Biochemist: The target is a Peptidase A2 domain-containing protein from Rotaria: MKKKKSSPLCSSSIEVPVNNIVIKVLVNTGAAISLIHETTLHNMKHKPIDTCSLKEVHIANGGFISLIGLVHLNVQLNHFNTGVNVYVTWDLVCSMLLSQVG

The starting minibinder is: EPLELAVIDLPKEEQKEIKKGKSEKERDEIGKRIIERRLNVKAEFKASQDKGKNIIYLYKVTKKYKGKTRSMLVLVPIKN

Predicted complex (target, then binder):
Amino acid sequence: MKKKKSSPLCSSSIEVPVNNIVIKVLVNTGAAISLIHETTLHNMKHKPIDTCSLKEVHIANGGFISLIGLVHLNVQLNHFNTGVNVYVTWDLVCSMLLSQVG
Amino acid sequence: EPLELAVIDLPKEEQKEIKKGKSEKERDEIGKRIIERRLNVKAEFKASQDKGKNIIYLYKVTKKYKGKTRSMLVLVPIKN
Repeated sequence: MKKKKSSPLCSSSIEVPVNNIVIKVLVNTGAAISLIHETTLHNMKHKPIDTCSLKEVHIANGGFISLIGLVHLNVQLNHFNTGVNVYVTWDLVCSMLLSQVG
Repeated sequence: EPLELAVIDLPKEEQKEIKKGKSEKERDEIGKRIIERRLNVKAEFKASQDKGKNIIYLYKVTKKYKGKTRSMLVLVPIKN
């Protein structure tokens, strides 16, 4: 049985404050790592992007996503705040997505 | 210090199981058991927030493998 909604992005996203900005985050993508588009970072105050040894990731269609670096962000849920590391890329069709487990 | 953040998409049956909890604490515990089973981890409830269309639960999960400990954060969206 295929899970299909009228709009995949709308049905597979959650809105979460990230560095005090509410971001629509894609969550049901099957991604192996969490990614944020560099233009999304332009809309917020953020710590400097750190260099990372991982320079690219392969996607199922044989393509690559180039990685610029790693950024430490704050994610807030209710009164709970936590720091998370997310990879930065130019090659993203959304503002942000999270890796999927389980 | 910073942890990786991931998401799990639970089947409808498990989402319904969580919703059968009669209190916030009971729902947190049901979710904990589900996450521990699916990911083979120890889980600790950290937070939840009702976002209208979804209630988002957050757990810190820890796994020990050959004496090494790794932790991460997992979001669990439950459709209202």

Structural biologist: All structures and binding effects here are computed predictions, not measurements.

Biochemist: Binder P77, in strand 4, rests against target I14. P77F: keep or toss, binding-wise?

Structural biologist: Either; predicted binding is about the same. The ring keeps I14 and reaches target V27, while binder Q49 loses a hydrogen bond to target N78. Proline stays.

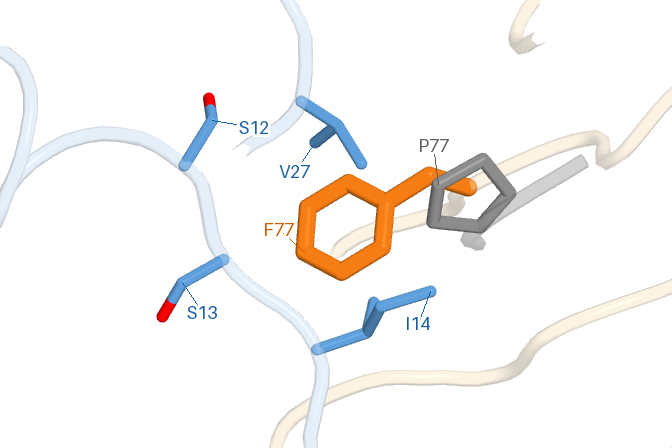
P77F near target I14 and V27, with the old side chain gray, the new one orange and target residues blue. In every panel, a dashed line is a polar contact in that particular model; the text follows the consensus of the predictions, so the two can differ.

Biochemist: Binder K51, in a loop, grazes target E15 and P17. Does K51D leave binding unchanged?

Structural biologist: No, predicted binding goes up. Aspartate hydrogen-bonds to the backbone of target E15. Unlike lysine, its side chain can accept such a bond, which probably outweighs binder S48 losing its own to target N78. This variant becomes the parent sequence.

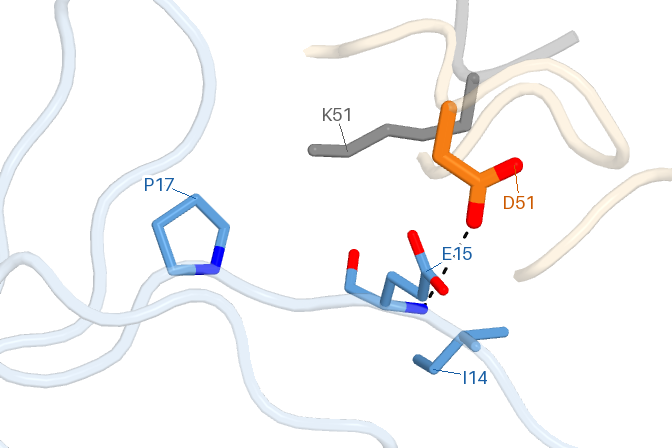
K51D beside target I14, E15 and P17.

Biochemist: In strand 2, binder Q49 touches target L77 and hydrogen-bonds to the backbone of N78. What's the verdict on Q49Y?

Structural biologist: Very favourable: modelled binding improves greatly. Tyrosine gives up that bond but lies against target V16, P17 and L77, a nonpolar patch that likely suits a ring better than an amide. Among other shifts, binder S48 regains its bond to target N78. Y49 joins the parent sequence.

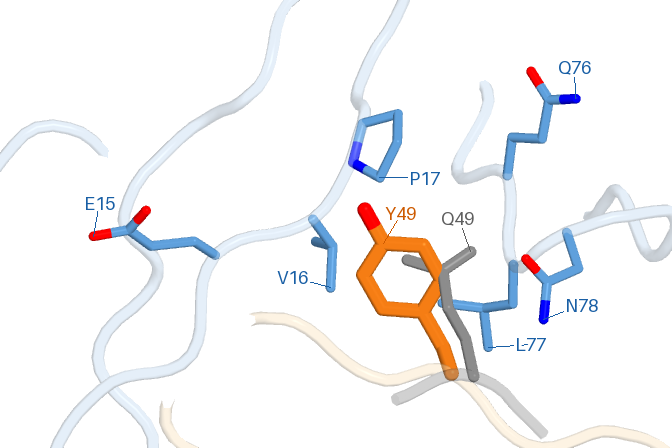
Q49Y with target V16, P17, L77 and N78.

Biochemist: With binder Y49 on those three residues, is Y49F one to keep or toss?

Structural biologist: Toss; predicted binding worsens sharply. Phenylalanine touches the same residues, while binder S48 loses its hydrogen bond and binder D9 regains one to target N28. The hydroxyl seems to matter, but it has no evident target partner, so the contacts don't explain so large a drop.

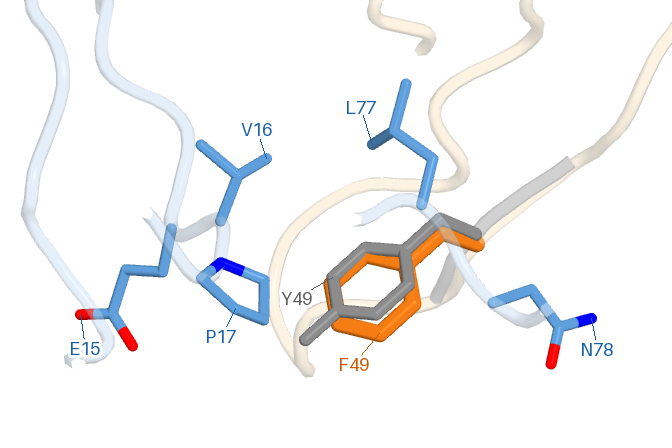
Y49F with target V16, P17, L77 and N78.

Biochemist: Binder Y65, in strand 3, has no lasting contact with the target. Does Y65D leave binding unchanged?

Structural biologist: Yes, essentially unchanged in the prediction. Aspartate also sits away from the target, which is probably why its charge is tolerated. The parent sequence stands.

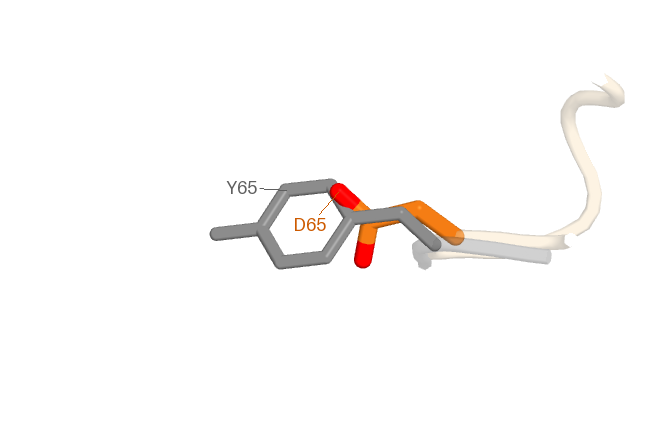
Y65D, with no target residue near enough to draw.

Biochemist: Binder I35, in helix 2, also lies off the interface. What's the verdict on I35L?

Structural biologist: Neutral, with similar computed binding. Leucine doesn't engage the target either, and a new contact between binder M72 and target V101 brings no clear benefit. I35 stays.

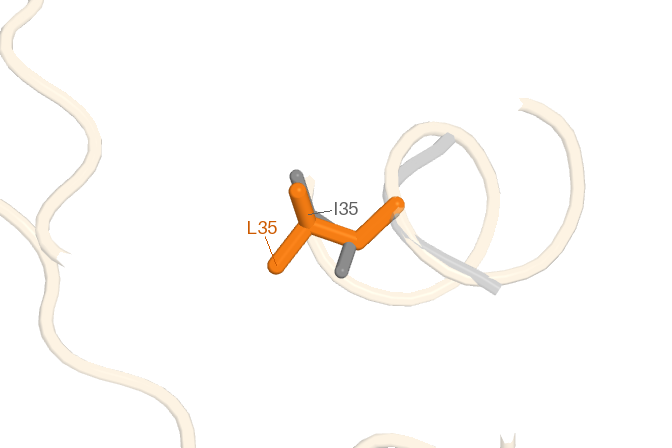
I35L, with no target residue in drawing range.

Biochemist: Binder L75, in strand 4, brushes target I14, L77 and L98. L75A: keep or toss?

Structural biologist: Toss; binding is predicted to worsen. Alanine falls short of all three. Light as its contacts are, leucine probably fills nonpolar space that a methyl group leaves empty.

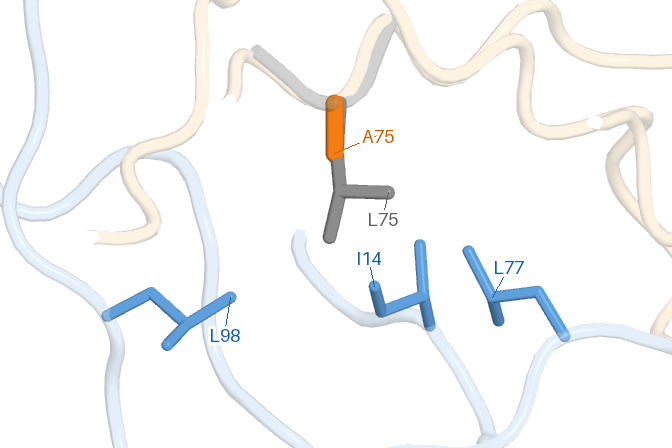
L75A facing target I14, L77 and L98.

Biochemist: Binder loop residue D9 leans on target N28, while binder D28, in helix 2, has no stable target partner. Do D9N and D28Q together leave binding unchanged?

Structural biologist: Yes, predicted binding is about level. Binder N9 keeps that contact and adds a hydrogen bond to the backbone of target V27, while binder Q28 remains unengaged. Binder V7 loses target L98, perhaps offsetting the new bond. The pair isn't carried forward.

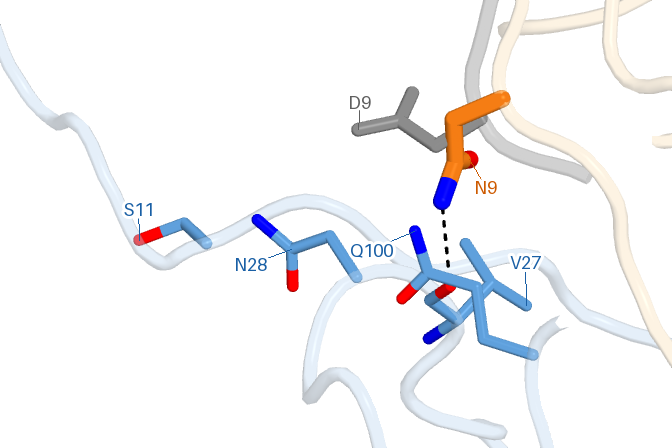
D9N near target S11, V27, N28 and Q100.

Biochemist: Back to binder L75 and its light touch on target I14, L77 and L98. What's the verdict on L75M?

Structural biologist: Neutral; expected binding hardly moves, although methionine settles more firmly against target L77 and L98. Together with alanine, this suggests the position needs nonpolar bulk, and leucine already supplies enough. It stays.

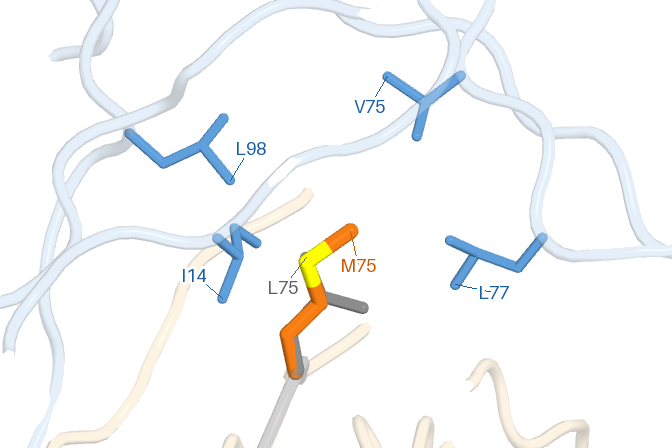
L75M among target I14, V75, L77 and L98.

Biochemist: Binder D9 touches target N28, and binder L58, in strand 3, sits against target L77 and F80. D9N with L58S: keep or toss?

Structural biologist: Keep; predicted binding improves, and both enter the parent sequence. Binder N9 hydrogen-bonds to the backbone of target V27, while S58 only skims leucine's old partners. Binder L3 gains backbone bonds to target G83 and N85, and binder P2 meets N85 too. Some contacts go, including binder Y49's with target V16. Better strand pairing may explain the gain, but neither change is tested alone, so neither gets the credit.

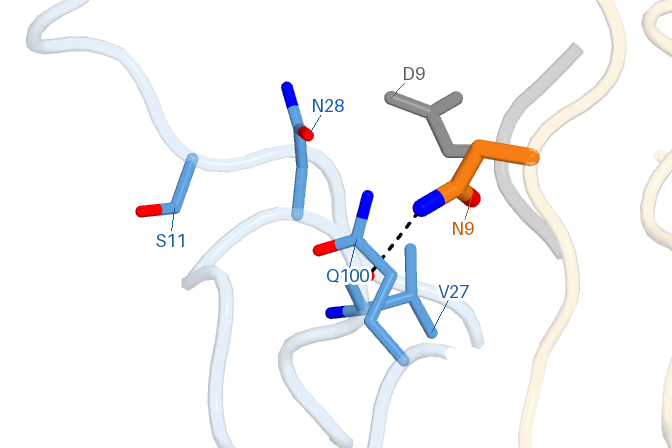
D9N with target S11, V27, N28 and Q100.

Biochemist: Binder L73, in strand 4, lies against target F80. Does L73F leave binding unchanged?

Structural biologist: No, modelled binding goes down steeply. Phenylalanine still meets target F80, but the binder shifts on the target, suggesting the ring doesn't fit where leucine does. L73 stays.

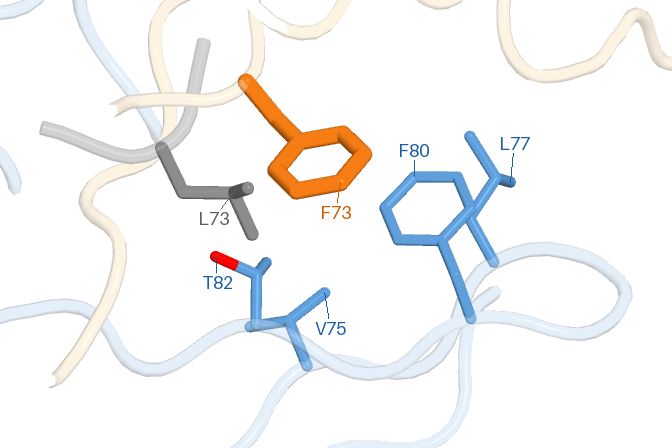
L73F beside target V75, L77, F80 and T82.

Biochemist: Binder loop residue I8 contacts target V101 and G102. What's the verdict on I8Y?

Structural biologist: Neutral, with little effect on predicted binding. Tyrosine keeps both contacts, and the end of the target chain probably leaves room for it. Target S99 gains a hydrogen bond with binder L5 but loses touch with binder A6. Isoleucine is retained.

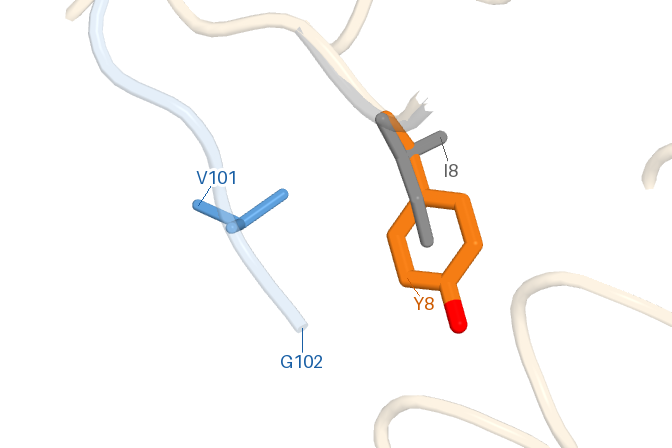
I8Y next to target V101 and G102.

Biochemist: Binder S48, in strand 2, hydrogen-bonds through its backbone to target N78. S48L: keep or toss?

Structural biologist: Either; computed binding is practically unaffected. The bond survives, presumably because it doesn't use the side chain, and binder L3 picks up target T82. The parent sequence keeps serine.

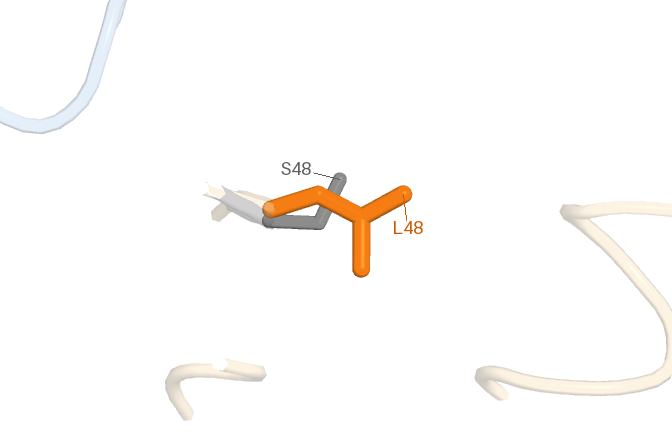
S48L, with no target residue close enough to show.

Biochemist: Binder L5, in strand 1, nestles against target V84 and L98, and its backbone hydrogen-bonds to target S34. Does L5Q leave binding unchanged?

Structural biologist: No, predicted binding falls a long way. The binder can't be placed reliably, so its new contacts are unknown. Burying a polar amide among nonpolar side chains is the likely cost. Leucine stays.

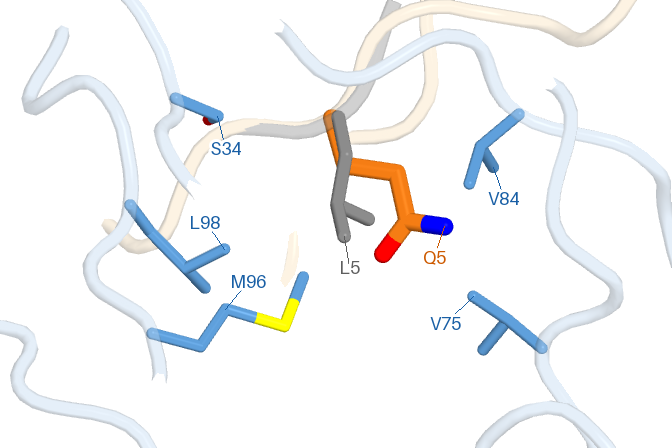
L5Q overlaid on the parent sequence's pose, with target S34, V75, V84, M96 and L98.

Biochemist: Binder I8 touches target V101 and G102, and binder P77 touches target I14. What's the verdict on I8F with P77D?

Structural biologist: Strongly unfavourable, with much weaker predicted binding, so both are dropped. Each position keeps its partners, and the small shifts elsewhere offer no clear explanation. Since position 8 tolerates tyrosine, I suspect the charge placed against nonpolar target I14, but this variant can't separate the two changes.

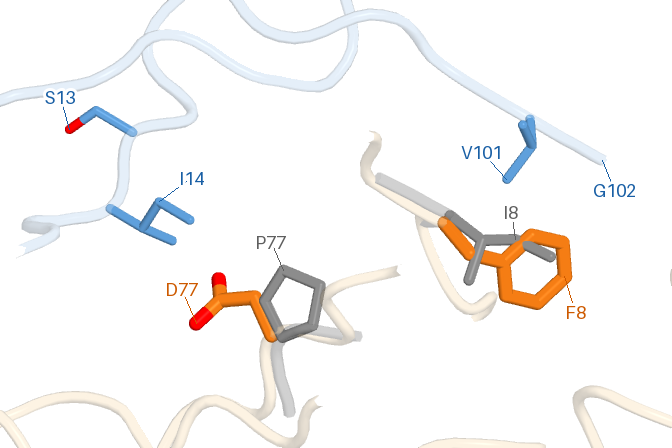
I8F and P77D with target S13, I14, V101 and G102.

Biochemist: Binder E4, in strand 1, only just reaches target N85. E4D: keep or toss?

Structural biologist: Either; expected binding is much the same. The shorter aspartate loses that marginal contact, which probably contributes little. E4 stays.

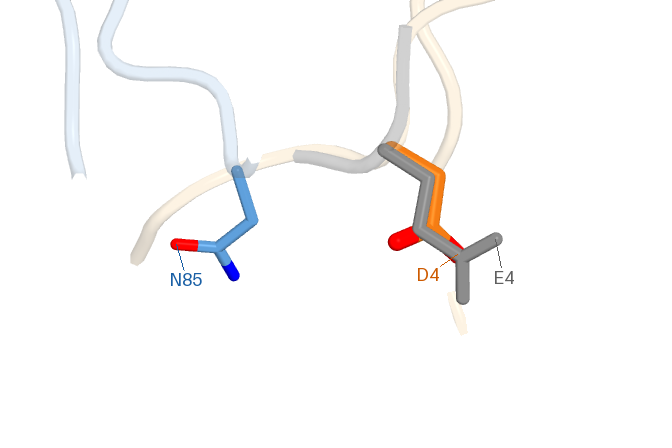
E4D near target N85.

Biochemist: Which sequence comes out best overall?

Structural biologist: The one carrying D9N, Q49Y, K51D and L58S, with a confidently modelled interface and far better predicted binding than the start: EPLELAVINLPKEEQKEIKKGKSEKERDEIGKRIIERRLNVKAEFKASYDDGKNIIYSYKVTKKYKGKTRSMLVLVPIKN

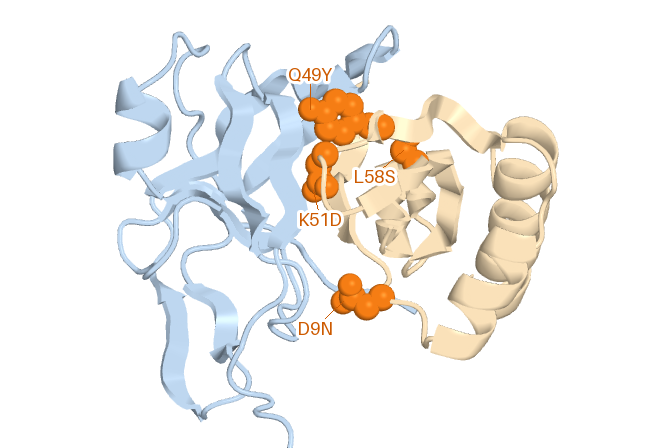
The whole final complex, with the target pale blue, the binder pale orange and side chains that differ from the start as orange spheres.

Biochemist: So what does this target want from a binder?

Structural biologist: The predictions favour backbone pairing supported by well-fitted nonpolar side chains. Binder L3 pairs with target G83 and N85, and binder V7 with target S99 and V101. Between them, binder L5 lies on target V84 and L98.

They also favour tyrosine at binder position 49, over target P17 and L77, and aspartate at 51, bonding to the backbone of target E15. Binder N9 and S58 are favoured as a pair. Along the binder's strand 4, leucine suits 73, leucine or methionine suits 75, and proline or phenylalanine suits 77.

On the binder, they argue against polar glutamine at 5, removing the hydroxyl at 49, a bulky ring at 73, shrinking 75 to alanine and, less certainly, a negative charge at 77.